The chemical problem at this site is to cover a largely helical surface of leucines and aromatic rings while accommodating the charged and polar side chains among them. The target is an RNA polymerase sigma factor 70 region 4 type 2 domain-containing protein from the Parcubacteria group, and the binder is a 126-residue nanobody. Every structure and outcome here is computed, and none has been confirmed by experiment.

Target sequence: MKVSSTYSTILVEPVLGKLSLAYQEVFTLHHESDLTFAEISAQLGKSINTVKSQYRRALLALQKLLT

Starting nanobody: QVQLVESGGGPVEAGGSLRLSCAASGRTSKILAMAWFRQAPGKEREFLSVLMIPINTASIADSVKGRFTMSRDPAKITVYLQMNGLKPEDTAVYYCAAYSLSPGGGYGGLFVIVDWGQGTQVTVSS

Modelled complex:
Amino acid sequence: MKVSSTYSTILVEPVLGKLSLAYQEVFTLHHESDLTFAEISAQLGKSINTVKSQYRRALLALQKLLT
Amino acid sequence: QVQLVESGGGPVEAGGSLRLSCAASGRTSKILAMAWFRQAPGKEREFLSVLMIPINTASIADSVKGRFTMSRDPAKITVYLQMNGLKPEDTAVYYCAAYSLSPGGGYGGLFVIVDWGQGTQVTVSS
Repeated sequence: MKVSSTYSTILVEPVLGKLSLAYQEVFTLHHESDLTFAEISAQLGKSINTVKSQYRRALLALQKLLT
Repeated sequence: QVQLVESGGGPVEAGGSLRLSCAASGRTSKILAMAWFRQAPGKEREFLSVLMIPINTASIADSVKGRFTMSRDPAKITVYLQMNGLKPEDTAVYYCAAYSLSPGGGYGGLFVIVDWGQGTQVTVSS
């Protein structure tokens, strides 16, 4: 049974879509494909520090949406 | 589903302090952020603070900056709102929210699910 009063949804695509495709790609691989930062580094050919920085920037952009 | 239990509310005199807690349980592994809101009688629910769990970064609304701070327990999914210098205008029901990322939408239709606590009453007397 769905309890309609317990949660709602927020679309994040307007904010995520304003990020560079590189930031979107890192966020998606980590959260949707469950890759570790090391796996993303290997798959994209980026240093792990670049991957972590891009992930952090994506989260900071989403933080503004959640305010 | 994520269940949220707020605590720490109650009566307090103006100028006083309270610390609110919000404990998350259930499917907490997908929580992206946790937040505090409040709602005074006859007003819309007001955002106060959000903490991004994976990077432990908080943002505080300008209206309460300098008086309220948000933090989390390092060992568990529990967040706090420290409220100092309380004023009668801070009287409200305070709500905790958890934002969980939905895995089903892809980044083109990506969204967060918001789960709310039942709230805790804060009443500031002059």

Numbering runs sequentially along each chain and follows no antibody scheme. Initially, CDR2 lies against the target helix spanning Tyr55 to Leu66, while CDR3 pairs its backbone with target Ser8, Ile10 and Val12. Each candidate is made from, and compared with, the best design so far, called the incumbent.

When Lys30→Arg is introduced in CDR1, the predicted complex is tighter. Lysine forms a salt bridge with target Asp34, whereas arginine pairs with target Glu32 and hydrogen-bonds to the His31 backbone. Its broad guanidinium group probably helps by serving both partners. This candidate becomes the incumbent.

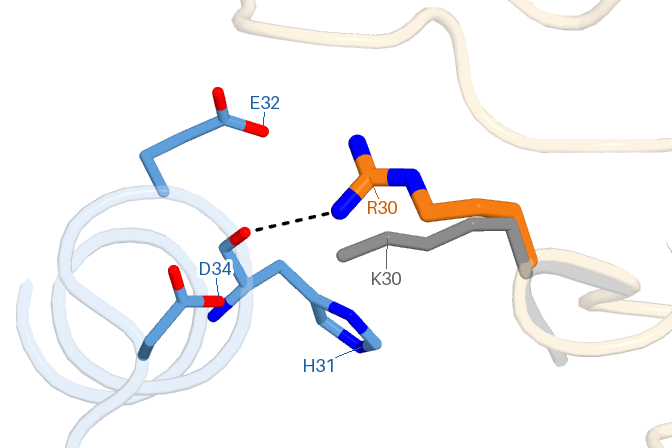
Lys30→Arg beside target His31, Glu32 and Asp34, with the old side chain gray, the new one orange and target residues blue. Dashes in these pictures mark polar contacts in a single prediction; a bond that most other predictions lack is treated as absent in the text.

If we introduce Leu32→Pro, Ile55→Asp and Ala58→Phe, predicted binding is far looser. No reliable pose emerges. In the incumbent, binder positions 32 and 58 only graze the target, but Ile55 rests on target Arg56, Leu59 and Leu60. A carboxylate beside those leucines could be costly, as could proline's constraint on CDR1.

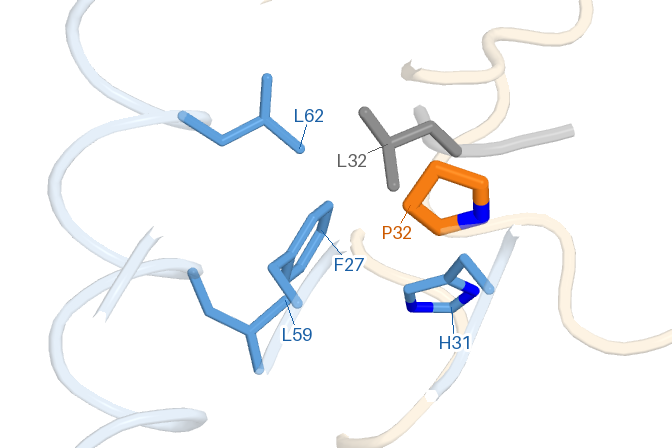
Leu32→Pro near target Phe27, His31, Leu59 and Leu62.

Against the target, the candidate with Arg30→Thr, Pro54→Leu and Ser59→Asn is predicted to perform far worse than the incumbent. Threonine loses both of arginine's polar links, and Leu54 keeps target Tyr55 but gives up Leu59. Asn59 settles against target Gln63, apparently too little compensation for these losses and thinner packing elsewhere.

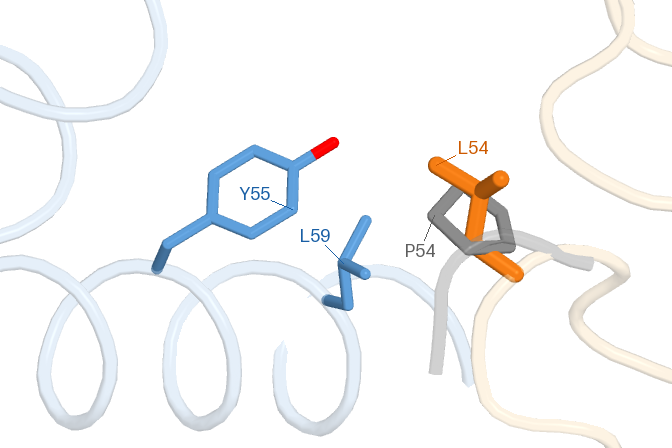
Pro54→Leu with target Tyr55 and Leu59.

Following Leu32→Ile, Val112→Leu and Ile113→Tyr, the nanobody is expected to bind more strongly. Ile32 sits against target Phe27, His31 and Leu59, where leucine made only glancing contact. In CDR3, Leu112 keeps the backbone bond to target Ile10 while its side chain moves to Val12 and Leu66, and Tyr113 trades target Tyr7 for Thr9. Fuller hydrophobic coverage is the likely benefit, and all three replacements carry forward.

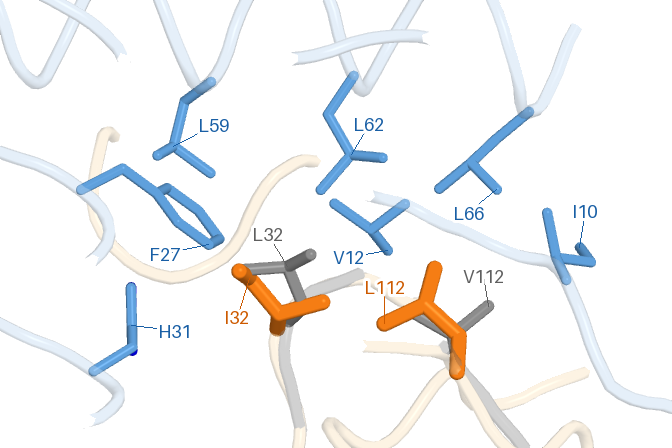
Val112→Leu and Leu32→Ile among target Val12, Phe27, His31, Leu59 and Leu66.

When Arg30→Lys, Phe111→Gly and Tyr113→Ile are introduced, the modelled complex is about as tight as before. Lys30 returns to target Asp34 and Ile113 to target Tyr7. Glycine gives up the ring's packing on target Thr9 and Leu11, suggesting that Phe111 is dispensable. The incumbent stays.

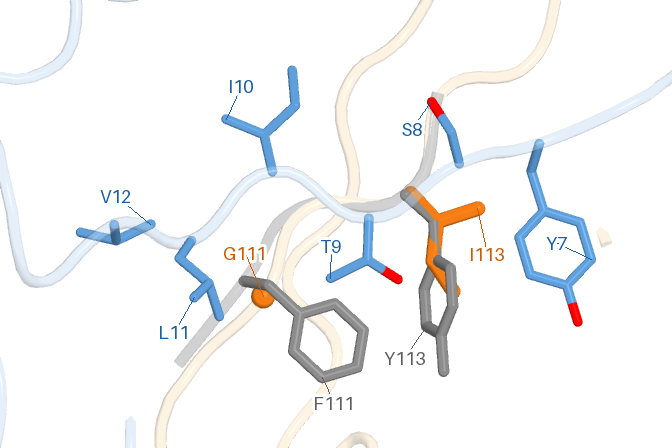
Phe111→Gly and Tyr113→Ile along target Tyr7 to Val12.

If we introduce Ile55→Thr, Gly105→Ala and Tyr113→Phe, we see looser predicted binding. Ile55 covers target Tyr55, Arg56, Leu59 and Leu60, a patch that the smaller, polar threonine hardly reaches. That loss is a plausible cause, though Phe113 also slips from target Thr9. Binder position 105 makes no lasting contact either way.

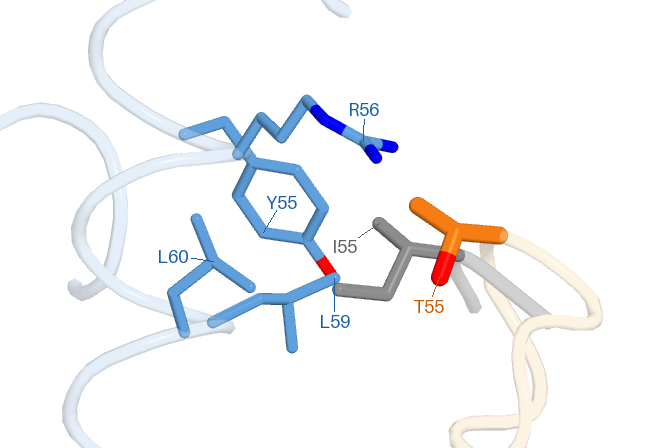
Ile55→Thr facing target Tyr55, Arg56, Leu59 and Leu60.

The candidate with Val50→Ser, Leu101→His and Leu110→Thr performs worse than the incumbent in the prediction. Ser50 hydrogen-bonds to target Gln63 but leaves Leu66. His101 gains a bond to the target's His31 backbone, yet neither it nor Thr110 covers target Phe27 as the leucines did. The polar contacts seem not to repay the lost packing.

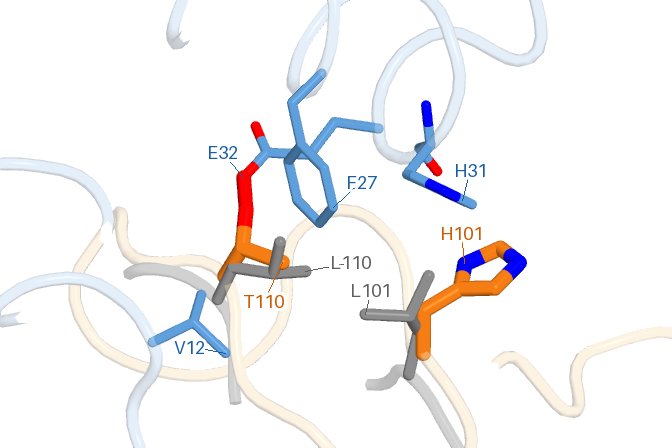
Leu110→Thr and Leu101→His near target Val12, Phe27 and His31.

Following Thr57→Ser, Leu101→Asn and Phe111→Asn, computed binding is about as strong as before. Ser57 loses the bond to target Arg56 but holds Gln63. Asn101 preserves packing on target Phe27 and His31 and adds a hydrogen bond to Glu32, while Asn111 lets go of target Thr9 and Leu11. The pose shifts, gains and losses perhaps cancel, and the incumbent remains.

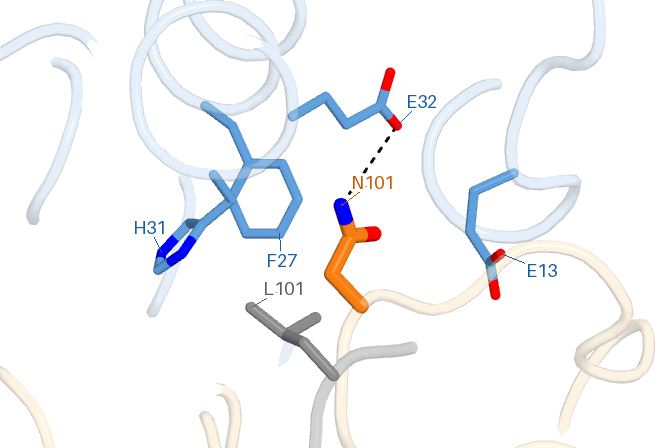
Leu101→Asn with target Phe27, His31 and Glu32.

When Ile55→Lys, Phe111→Tyr and Leu112→Ile are introduced, the predicted complex is far weaker. With no dependable pose, the cause is uncertain. Lysine would bring positive charge toward target Arg56 and its neighbouring leucines, and isoleucine's branching may fit target Val12 and Leu66 poorly.

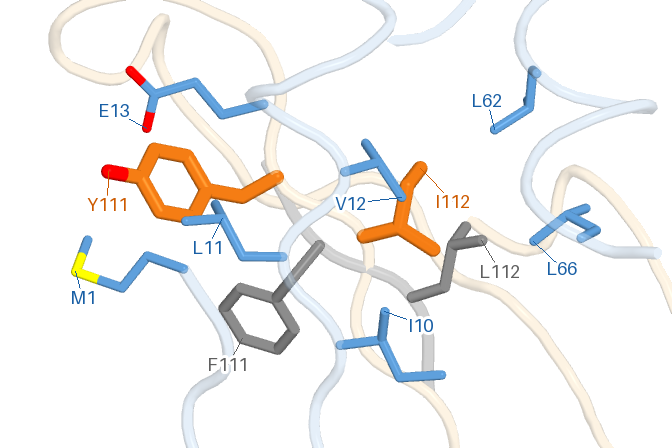
Leu112→Ile and Phe111→Tyr near target Ile10, Leu11, Val12 and Leu66.

If we introduce Met52→Ile, Leu101→Tyr and Phe111→Arg, modelled binding loosens. Flexible Met52 spans target Leu59, Leu62, Gln63 and Leu66, while the shorter isoleucine reaches only Leu59 and Gln63. Tyr101 loses target Phe27, and Arg111 retains only target Leu11. Any of these losses could contribute.

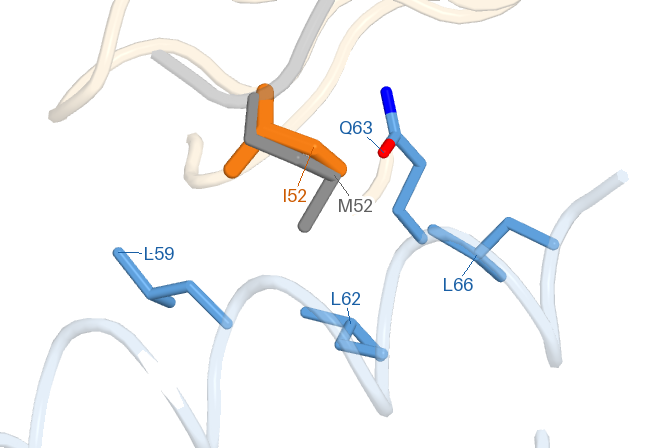
Met52→Ile against target Leu59, Leu62, Gln63 and Leu66.

Against the target, the candidate with Thr57→Ser, Tyr99→Phe and Gly108→Val is predicted to perform on par with the incumbent, which is kept. Phe99 lies on target Ile10 and Leu66 just as tyrosine does, so the hydroxyl appears unnecessary in this pose. Ser57 still bonds to target Gln63, and Val108 only brushes target Glu13.

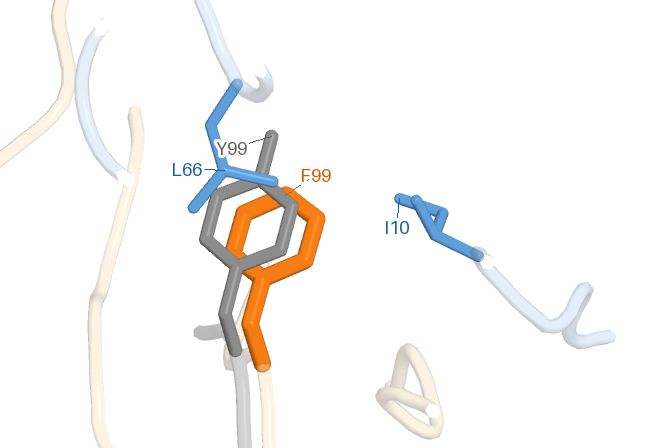
Tyr99→Phe with target Ile10 and Leu66.

Following Arg30→Lys, Ile32→Leu and Tyr113→Ile, expected binding is about as strong as before. Lys30 and Ile113 resume their original contacts, and Leu32 keeps target Leu59 but loses Phe27 and His31. This candidate differs from the start only by Val112→Leu yet matches the incumbent, which suggests that Leu112 can supply much of the gain so far. The incumbent is unchanged.

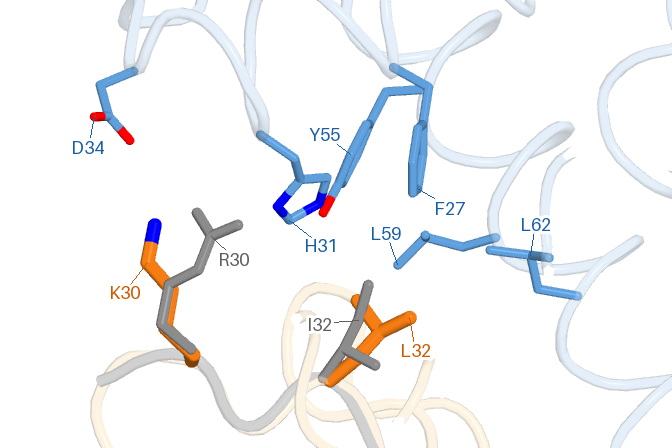
Ile32→Leu and Arg30→Lys near target Phe27, His31, Asp34 and Leu59.

When Ser102→Gly, Pro103→Gly and Leu110→Glu are introduced in CDR3, the predicted complex is tighter. The pose shifts, and Glu110 abandons leucine's backbone bond to target Val12 and its packing on Val12 and Phe27. New hydrogen bonds run from the binder's backbone: previously unengaged position 102 to target Glu13, Tyr107 to target Lys18, and Gly109 to target Leu65. Leu112 now rests on target Val15 and Leu66. The glycines may let the loop rearrange while glutamate disfavours the old hydrophobic seat, but their effects cannot be separated. This candidate becomes the incumbent.

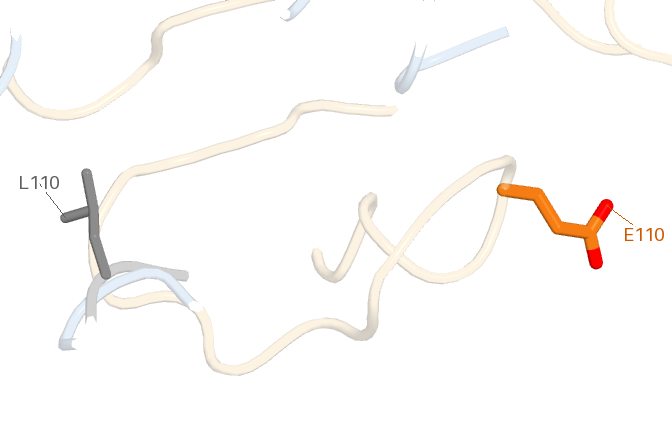
Leu110→Glu, with the old binder laid onto the new pose.

If we introduce Tyr99→Lys alone, predicted binding is far looser. The tyrosine lies against target Leu66, and with lysine no credible pose is found. A charged, flexible chain is probably a poor substitute for a ring that covers leucine and may also support CDR3.

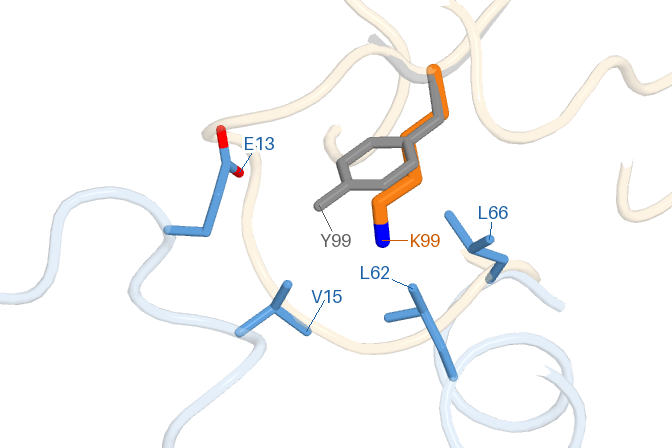
Tyr99→Lys laid onto the earlier design's pose, near target Glu13, Val15, Leu62 and Leu66.

Against the target, the Leu101→Val candidate is computed to perform worse than the incumbent. The shorter valine keeps target His31 but misses Phe27, the pose shifts, and CDR3's bonds to target Lys18 and Leu65 disappear. Reaching Phe27 seems to matter more than hydrophobicity alone, since histidine and tyrosine also missed it, while the tolerated asparagine kept it.

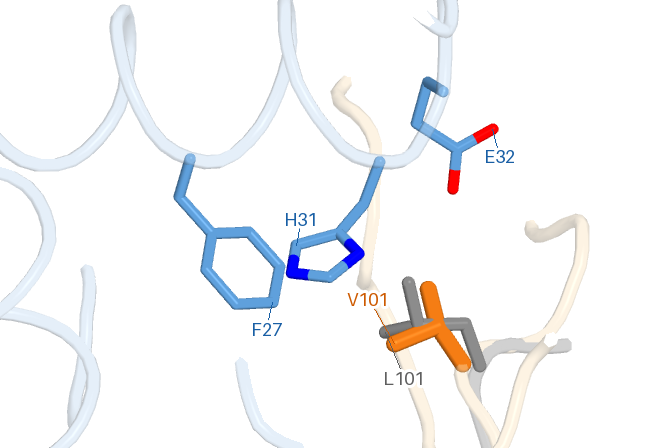
Leu101→Val near target Phe27, His31 and Glu32, with the old binder laid onto the new pose.

Following Leu112→Asp, the nanobody is predicted to bind more weakly. Aspartate leaves target Val15 and Leu66 and merely skims Ser8. The pose moves, again losing the bonds to target Lys18 and Leu65, presumably because this nonpolar patch does not accommodate a carboxylate.

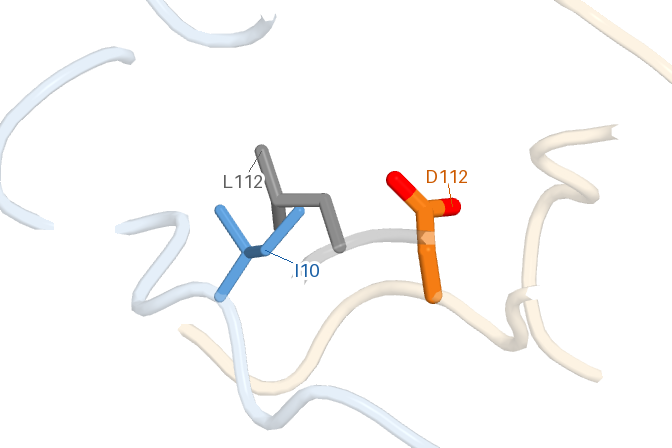
Leu112→Asp near target Ile10, with the old binder laid onto the new pose.

When Ile32→Met, Tyr99→Asp and Leu112→Ala are introduced, the modelled complex is far weaker. No trustworthy pose remains. Two large side chains covering target Leu66 are removed, both at positions already sensitive to single replacements, so the effect of methionine near target Phe27 and His31 cannot be judged.

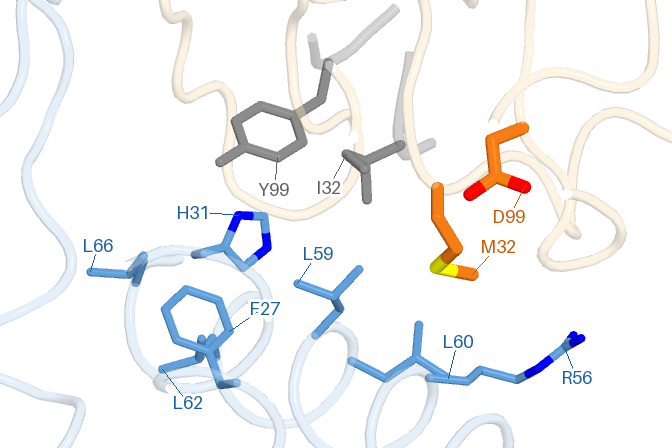
Ile32→Met and Tyr99→Asp among target Phe27, His31, Leu59 and Leu66.

The best design overall carries Lys30→Arg, Leu32→Ile, Ser102→Gly, Pro103→Gly, Leu110→Glu, Val112→Leu and Ile113→Tyr. It is predicted to bind far better than the start, with a confidently modelled interface.

Final nanobody: QVQLVESGGGPVEAGGSLRLSCAASGRTSRIIAMAWFRQAPGKEREFLSVLMIPINTASIADSVKGRFTMSRDPAKITVYLQMNGLKPEDTAVYYCAAYSLGGGGGYGGEFLYVDWGQGTQVTVSS

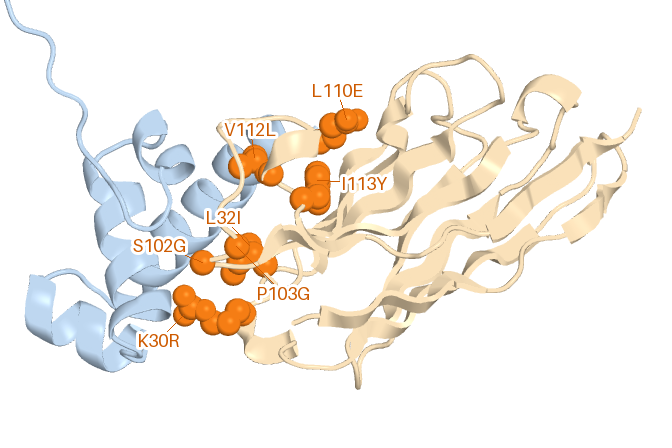
The whole final complex, with the target pale blue, the binder pale orange and side chains that differ from the start as orange spheres.

The predictions favor a binder that covers the target's nonpolar patches with side chains of sufficient reach. The clearest cases are an aromatic ring at binder position 99 on target Leu66, leucine at 112 on target Val15 and Leu66, and leucine at 101 across target Phe27 and His31. Grouped replacements lend less certain support to the binder's Met52, Pro54 and Ile55 along the helix bearing target Leu59, and to its Ile32 beside target Phe27.

Around that core, they favor Arg30 paired with target Glu32, though lysine can serve, along with CDR2 hydrogen bonds to target Gln63 and a glycine-rich CDR3 whose backbone reaches target Glu13, Lys18 and Leu65. They disfavor charge at binder positions 99 and 112, probably also at 55, and replacements that withdraw packing from the hydrophobic core without gaining new contacts in return.